# A nanobody against Gibberellin-regulated protein 7

The starting design is a nanobody of 119 residues, modelled against Gibberellin-regulated protein 7 from Arabidopsis thaliana.

Target sequence: TISDAFGSGAVAPAPQSKDGPALEKWCGQKCEGRCKEAGMKDRCLKYCGICCKDCQCVPSGTYGNKHECACYRDKLSSKGTPKCP

Starting nanobody: EVQLVESGGGLVQPGGSLRLSCAASGFFFEHHPMSWVRQAPGKGLEWVATIFGEDSIADYVDSVKGRFTISRDNAKKSLYLQMNSLRAEDTAVYYCAKGVARNLTFDSRGQGTLVTVSS

Predicted starting complex, target first:
Amino acid sequence: TISDAFGSGAVAPAPQSKDGPALEKWCGQKCEGRCKEAGMKDRCLKYCGICCKDCQCVPSGTYGNKHECACYRDKLSSKGTPKCP
Amino acid sequence: EVQLVESGGGLVQPGGSLRLSCAASGFFFEHHPMSWVRQAPGKGLEWVATIFGEDSIADYVDSVKGRFTISRDNAKKSLYLQMNSLRAEDTAVYYCAKGVARNLTFDSRGQGTLVTVSS
């Protein structure tokens, strides 16, 4: 979480993707593996990437195993359905 | 519950070396980036290094590049920091942190281990 930013309970906004290319590269690699058997690969890669950047974790395999990454498992869409592939 | 326990700190002369260790439990260690951050006396936290996997991407603050090496052993759920060519400005409490802590945002950290570099 945005745990140790000392702005009095204010979330330190991710001012943008200046957090370094290393996270984006790692997430790309993890999501390529996660999504390799996906029927709609571009959509899978999109949401896996969003979830990975937020959670810094992608479950093993091409499906399931979400217990490995609680943040990834628990993210919901605006409709209350699971967000992360 | 996430637990992170650092060890290996101590007093060392400039130019010397130390190896820090961090024992991790309570989460699937191998699926998470891990970081070292440090806090010099009377100062704020400073990110030092992040490792994403055992044989993959690692990143360092410029002031330690070439001197420090972050590594991990996923089977032992352990994170390491090899510190060589230590300088007085490396004196700090070093914390093991779960997650990418580059902007000092991370989920959890340990209690820290003190490294003092002094003649």
């Amino acid at each position: 979480t945005i745990s140790d930013a000392f702005g009095s309970g204010a979330v330190a906004p991710a001012p943008q993707s200046k957090d370094g290319p290393a996270l984006e590269k790692w997430c790309g690699q993890k999501c390529e593996g996660r999504c390799k058997e996906a029927g709609m690969k571009d959509r899978c890669l999109k949401y896996c990437g969003i979830c990975c950047k937020d959670c810094q974790c992608v479950p093993s395999g091409t499906y399931g195993n979400k217990h490995e990454c609680a943040c990834y498992r628990d993210k919901l869409s605006s409709k209350g359905t699971p967000k992360c592939p | 519950e996430v637990q992170l326990v650092e060890s290996g700190g101590g007093l060392v002369q400039p130019g010397g070396s130390l190896r820090l260790s961090c024992a991790a439990s309570g989460f699937f260690f191998e699926h998470h980036p891990m970081s070292w951050v440090r806090q010099a006396p009377g100062k704020g936290l400073e990110w030092v290094a992040t490792i994403f996997g055992e044989d993959s991407i690692a990143d360092y603050v410029d002031s330690v590049k070439g001197r420090f090496t972050i590594s991990r052993d996923n089977a032992k759920k352990s994170l390491y920091l090899q510190m060589n060519s230590l300088r007085a400005e490396d004196t700090a409490v070093y914390y093991c942190a779960k997650g990418v802590a580059r902007n000092l945002t991370f989920d959890s950290r340990g209690q820290g281990t003190l490294v003092t570099v002094s003649s």

Residues are numbered sequentially along each chain, not by an antibody scheme. The binder's CDR2 loop lays F52 and I57 against the target helix bearing A22, L23, K25 and W26. CDR1 stretches from target W26 past C57 to H67 and E68, while CDR3 makes a backbone hydrogen bond to target Q56. All structures, and every gain or loss in binding, are computed predictions that no measurement has confirmed.

Each mutant is compared with its parent, the best design so far. Replacements are always in the binder.

## 1. F52I + V100Q + D107N

F52 rests on target A22, L23 and W26, V100 holds target Q56, and D107 has no steady partner. The mutant comes out behind in the prediction. No reliable pose emerges, though isoleucine may cover the helix less well than a flat ring.

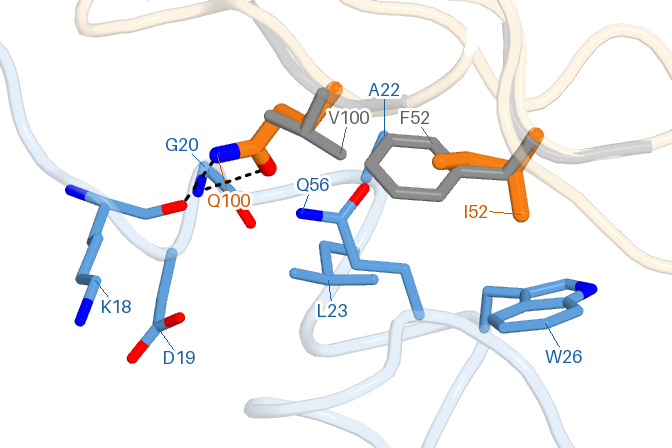
V100Q and F52I near target W26 and Q56, with old side chains gray (overlaid on the new pose), new ones orange and target residues blue. Each close-up shows one of several predicted models, with close polar atoms joined by dashes; the discussion ignores those that don't recur across predictions.

## 2. H31W + H32V + F52L + F106R

H31 touches target S60 and hydrogen-bonds to E68, H32 meets target C57, F52 lies on the helix, and F106 makes no lasting contact. This combination scores far below the parent. Its placement is uncertain, and disturbing CDR1 and CDR2 together leaves the cause open.

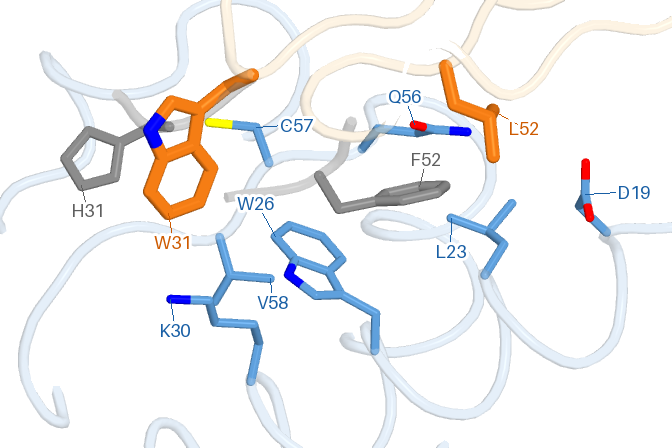
H31W and F52L with target L23, W26 and C57.

## 3. F28Y + P33Y + I57V

F28 leans on target H67 and E68, P33 on target W26 and Q56, and I57 on target A22, K25 and W26. The set is computed to be strongly unfavorable. Without a dependable structure, one can only suspect that tyrosine crowds the space that suits a compact proline.

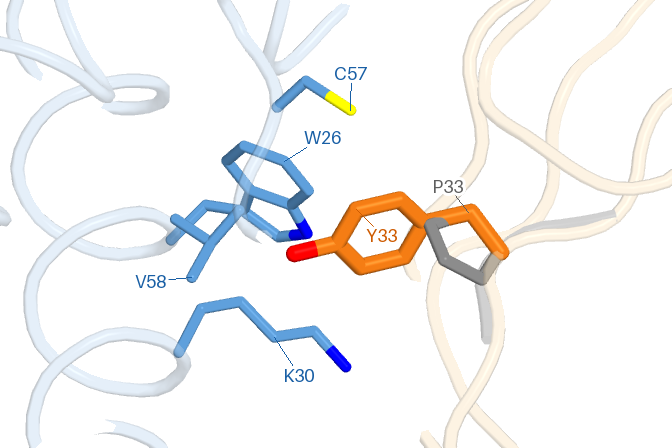
P33Y with target W26, K30 and C57, the parent overlaid on the new pose.

## 4. F28T + F52Y

The two phenylalanines cover separate target patches, F28 at H67 and E68 and F52 around W26. The mutant is a poorer predicted binder and cannot be placed with confidence. Losing one ring, or bringing a hydroxyl to a nonpolar patch, could be responsible.

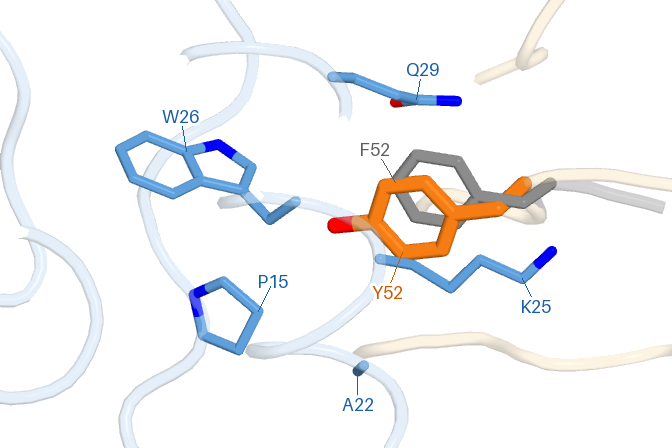
F52Y with target A22, K25 and W26, the parent overlaid on the new pose.

## 5. H31L + H32F

H31 contacts target S60 and E68, and H32 sits against target C57. The pair comes out ahead in the prediction and becomes the parent.

In a shifted pose, L31 touches target C57 and E68, F32 stays on C57, and binder V100 reaches target D19. Nonpolar side chains probably suit the cysteine's surroundings well enough to outweigh the lost hydrogen bond to E68, although neither replacement is tested alone.

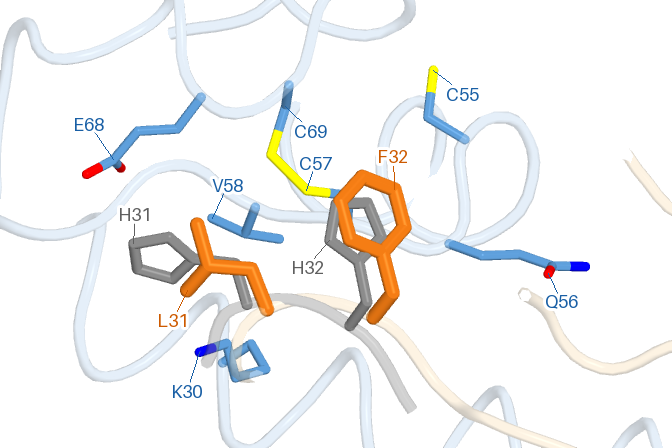
H31L and H32F with target C57, V58 and E68.

## 6. F52Y + G99S + R102Y

F52 covers the helix, G99 grazes target Q56, and R102 lies against target D19. The result scores far below the parent, with no trustworthy pose. F52Y has now appeared in two losing mutants, but the CDR3 replacements may share the blame.

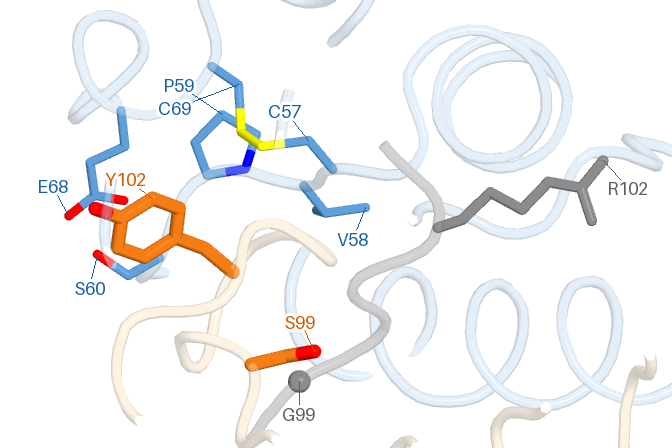
R102Y and G99S with target C57, S60 and E68, the parent overlaid on the new pose.

## 7. F28R + P33T + F52I + F106V

F28 contacts target H67 and E68, P33 and F52 both meet target W26, and F106 lacks a regular partner. This is a much poorer predicted binder. Its pose is unresolved, plausibly because two neighbors of the target tryptophan change at once.

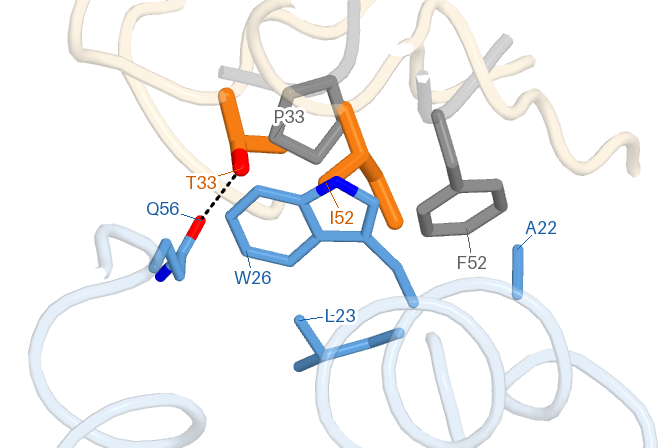
F52I and P33T with target L23, W26 and Q56.

## 8. L31G + V100A

L31 touches target C57 and E68, while V100 touches target D19 and Q56. Trimming both is computed to be highly unfavorable. No clear pose results, and the loss of nonpolar surface from two loops is a possible cause.

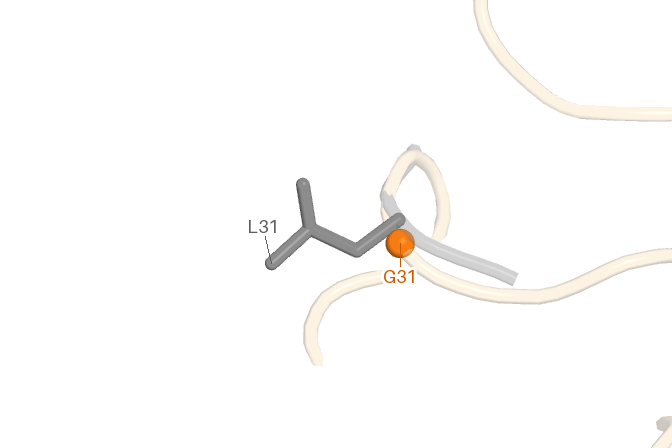
L31G, the parent overlaid on the new pose, with no target residue near enough to draw.

## 9. L31Q + V100A + D107I

The same two contact residues change, along with D107, which has no stable contact. The mutant falls far behind in the prediction. Its position is unreliable, so the polar glutamine's effect cannot be separated from that of its companions.

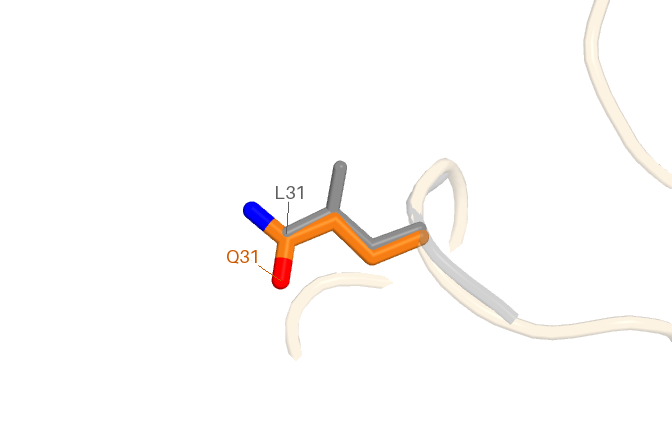
L31Q, the parent overlaid on the new pose, with no target residue in drawing range.

## 10. L31I + V100A

L31, on target C57 and E68, becomes its isomer, and V100, on target D19 and Q56, is shortened again. The pair scores far below the parent and has no settled pose. Keeping position 31 nonpolar is evidently insufficient here: its shape may matter, or V100A may be costly in this version of CDR3.

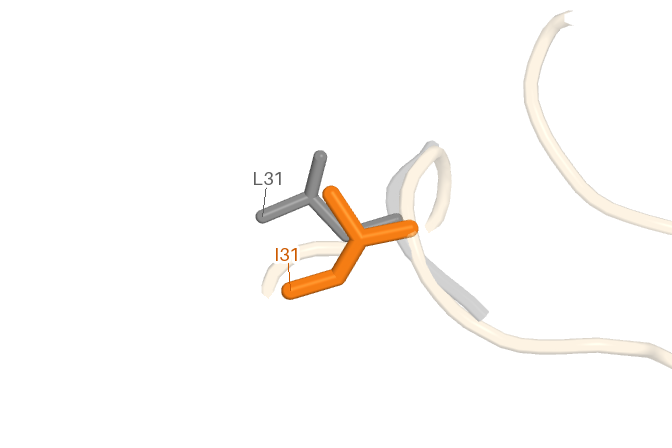
L31I, the parent overlaid on the new pose, with no target residue close enough to show.

## 11. V100A + A101G + N103G

V100 contacts target D19 and Q56, A101 has no steady partner, and N103 brushes target A14. The mutant is a better predicted binder, and all three replacements carry forward.

The pose shifts. A100 keeps the backbone hydrogen bond to target Q56, G101 forms one to target D19, and G103 lightly touches Q56. The glycines may let the loop bend so that its backbone faces the aspartate. V100A, present in three heavy losses, is thus acceptable in this setting.

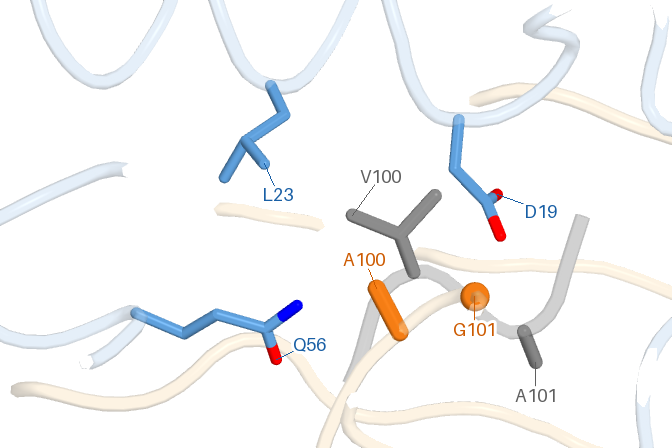
V100A and A101G with target D19, L23 and Q56.

## 12. L31Q + G103N + T105N + D107E

L31 sits on target C57 and E68, G103 and T105 skim target Q56 and F6 respectively, and D107 is unengaged. The mutant comes out about level in the prediction, and the parent stays.

With the binder repositioned, Q31 hydrogen-bonds to target K30 and N103 to the backbone of target D54. Framework residues L45 and W47 reach target V11 and F6. These gains may offset the C57 contact lost at position 31.

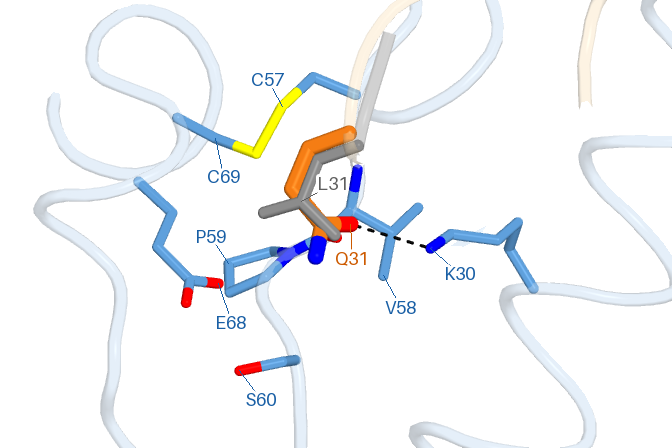
L31Q with target K30, C57 and E68.

## 13. F32W + I57A + F106I

F32 covers target C57, and I57 spans target A22, K25 and W26. In this parent, F106 lies against target F6, their backbones hydrogen-bonded. The replacements are computed to be strongly unfavorable.

W32 moves to target E68, A57 retains only target A22, and I106 touches target I2 and F6 without the backbone bond. Binder F28 also loses target H67 and E68. The larger ring may displace CDR1 while alanine leaves the helix poorly covered.

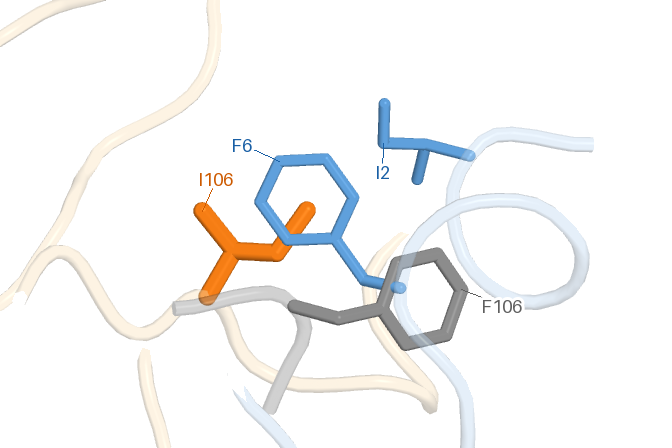
F106I with target I2 and F6, the parent overlaid on the new pose.

## 14. I57M + L104F + F106I

I57 lies along the helix, L104 grazes target F6, G9 and A10, and F106 pairs with target F6. This mutant scores below the parent.

In the altered pose, M57 keeps target K25 and W26 but loses A22, and I106 again lacks the backbone bond. F104 meets target F6 and A12, and the framework gains contacts, apparently too little to compensate.

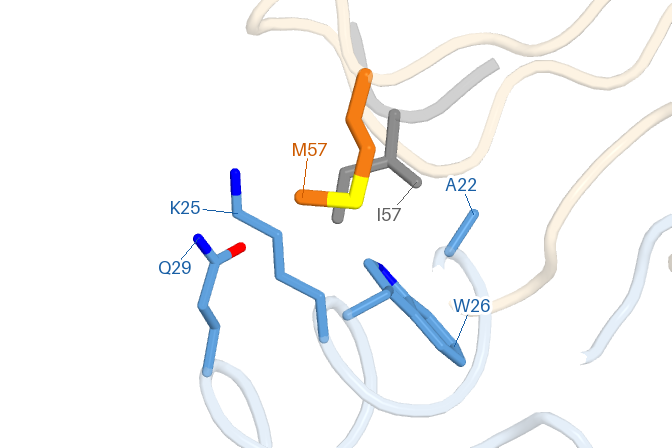
I57M with target A22, K25 and W26.

## 15. F28Y + D55G + A58I + D107Q

Of these residues, only F28 steadily touches the target, at H67 and E68. The set is computed to be favorable and becomes the parent.

Y28 keeps both partners, Q107 hydrogen-bonds to the backbone of target C55, and G55 and I58 make no lasting contact. As the pose adjusts, binder D59 reaches target A22, and F52 loses a backbone hydrogen bond to target W26. The glutamine's bond may help, as may a reshaped CDR2, but no replacement can be credited alone.

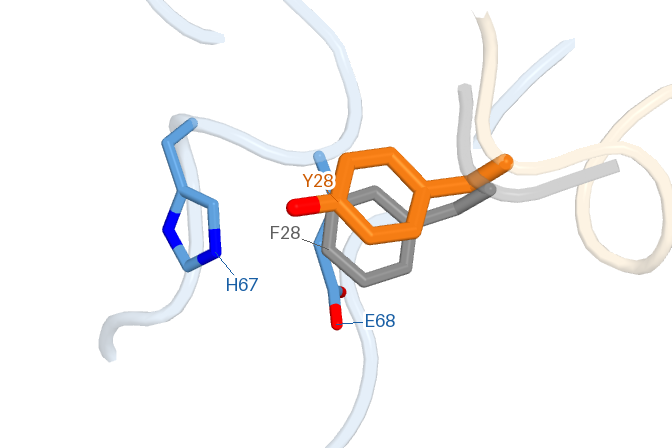
F28Y with target H67 and E68.

## 16. L31G + F52I + G53Y + A100Q

L31 touches target E68, F52 covers the helix, G53 skims target W26, and the A100 backbone bonds to target Q56. The mutant is a far poorer predicted binder, with no credible pose. It may remove useful packing while adding bulk where little fits.

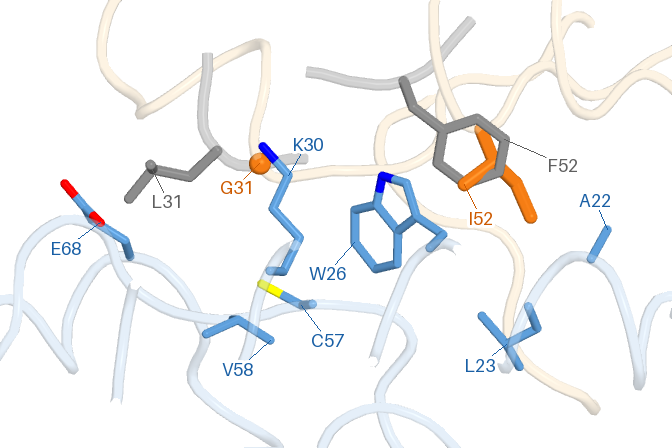
L31G and F52I with target L23, W26 and E68.

## 17. Y28R + R102Y

Y28 rests on target H67 and E68, and R102 holds target D19 through packing and a backbone hydrogen bond. The exchange comes out far behind in the prediction.

The binder shifts. R28 forms a salt bridge with target E68 but leaves H67, while Y102 still touches target D19 but bonds to the K18 backbone instead. The new polar links seem a poor trade for a ring beside H67 and a positive charge near D19.

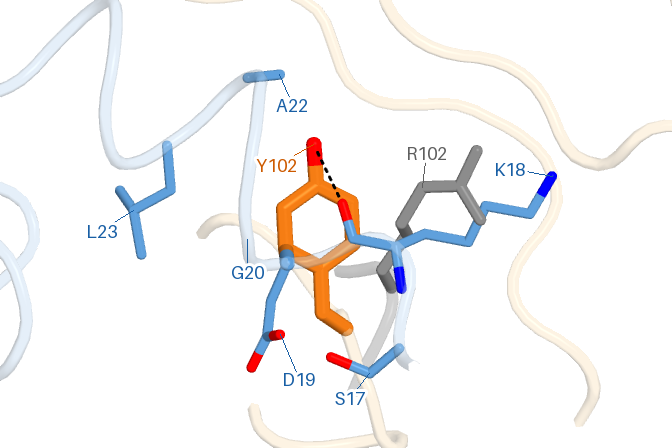
R102Y with target K18 and D19.

## 18. G99Q + G103L

G99 lightly touches target Q56, and the G103 backbone bonds to target D19. The mutant scores far below the parent.

Q99 hydrogen-bonds to target Q16 and lies against Q56, but L103 only grazes target P13 and A14. The shifted binder loses its hydrogen bonds from positions 100, 103 and 107 to target Q56, D19 and C55. Bulky side chains probably prevent the loop's close approach.

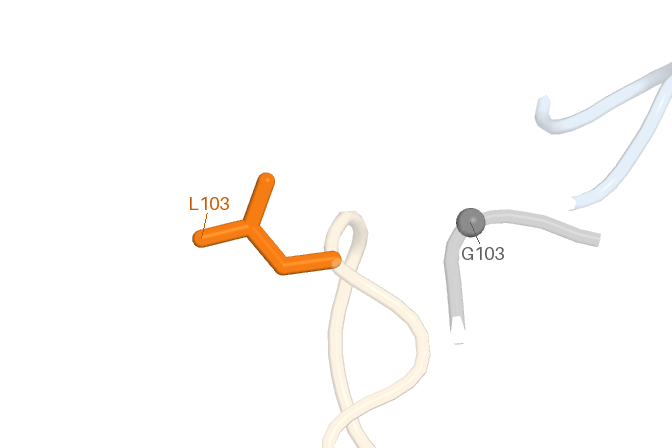
G103L, the parent overlaid on the new pose, with no target residue near enough to draw.

## The resulting design and what the target favors

Mutant 15 is the best design, a far better predicted binder than the start, with a confidently modelled interface. It carries F28Y + H31L + H32F + D55G + A58I + V100A + A101G + N103G + D107Q.

Final sequence: EVQLVESGGGLVQPGGSLRLSCAASGFYFELFPMSWVRQAPGKGLEWVATIFGEGSIIDYVDSVKGRFTISRDNAKKSLYLQMNSLRAEDTAVYYCAKGAGRGLTFQSRGQGTLVTVSS

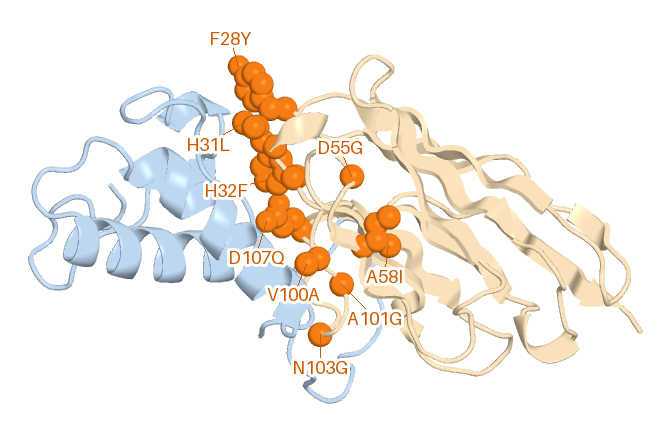
The final complex, target pale blue and binder pale orange, with side chains that differ from the start as orange spheres.

The predictions favor nonpolar cover for the target helix around W26, supplied by binder P33, F52 and I57. In CDR1 they favor an aromatic ring at 28 against target H67 and E68, leucine at 31, and phenylalanine at 32 against target C57. Glutamine at 31 is tolerated in one combination.

Target D19, C55 and Q56 call for hydrogen bonds from CDR3. These come from the backbones of binder A100, R102 and G103, together with the polar residues T105 and Q107, and small residues at 99, 100, 101 and 103 appear to help the loop fit.

The predictions argue against replacing P33, F52 or I57, removing the ring at 28, enlarging F32, or crowding CDR3, even when new contacts appear elsewhere. Because every mutant combines replacements, these preferences remain inferences about individual positions.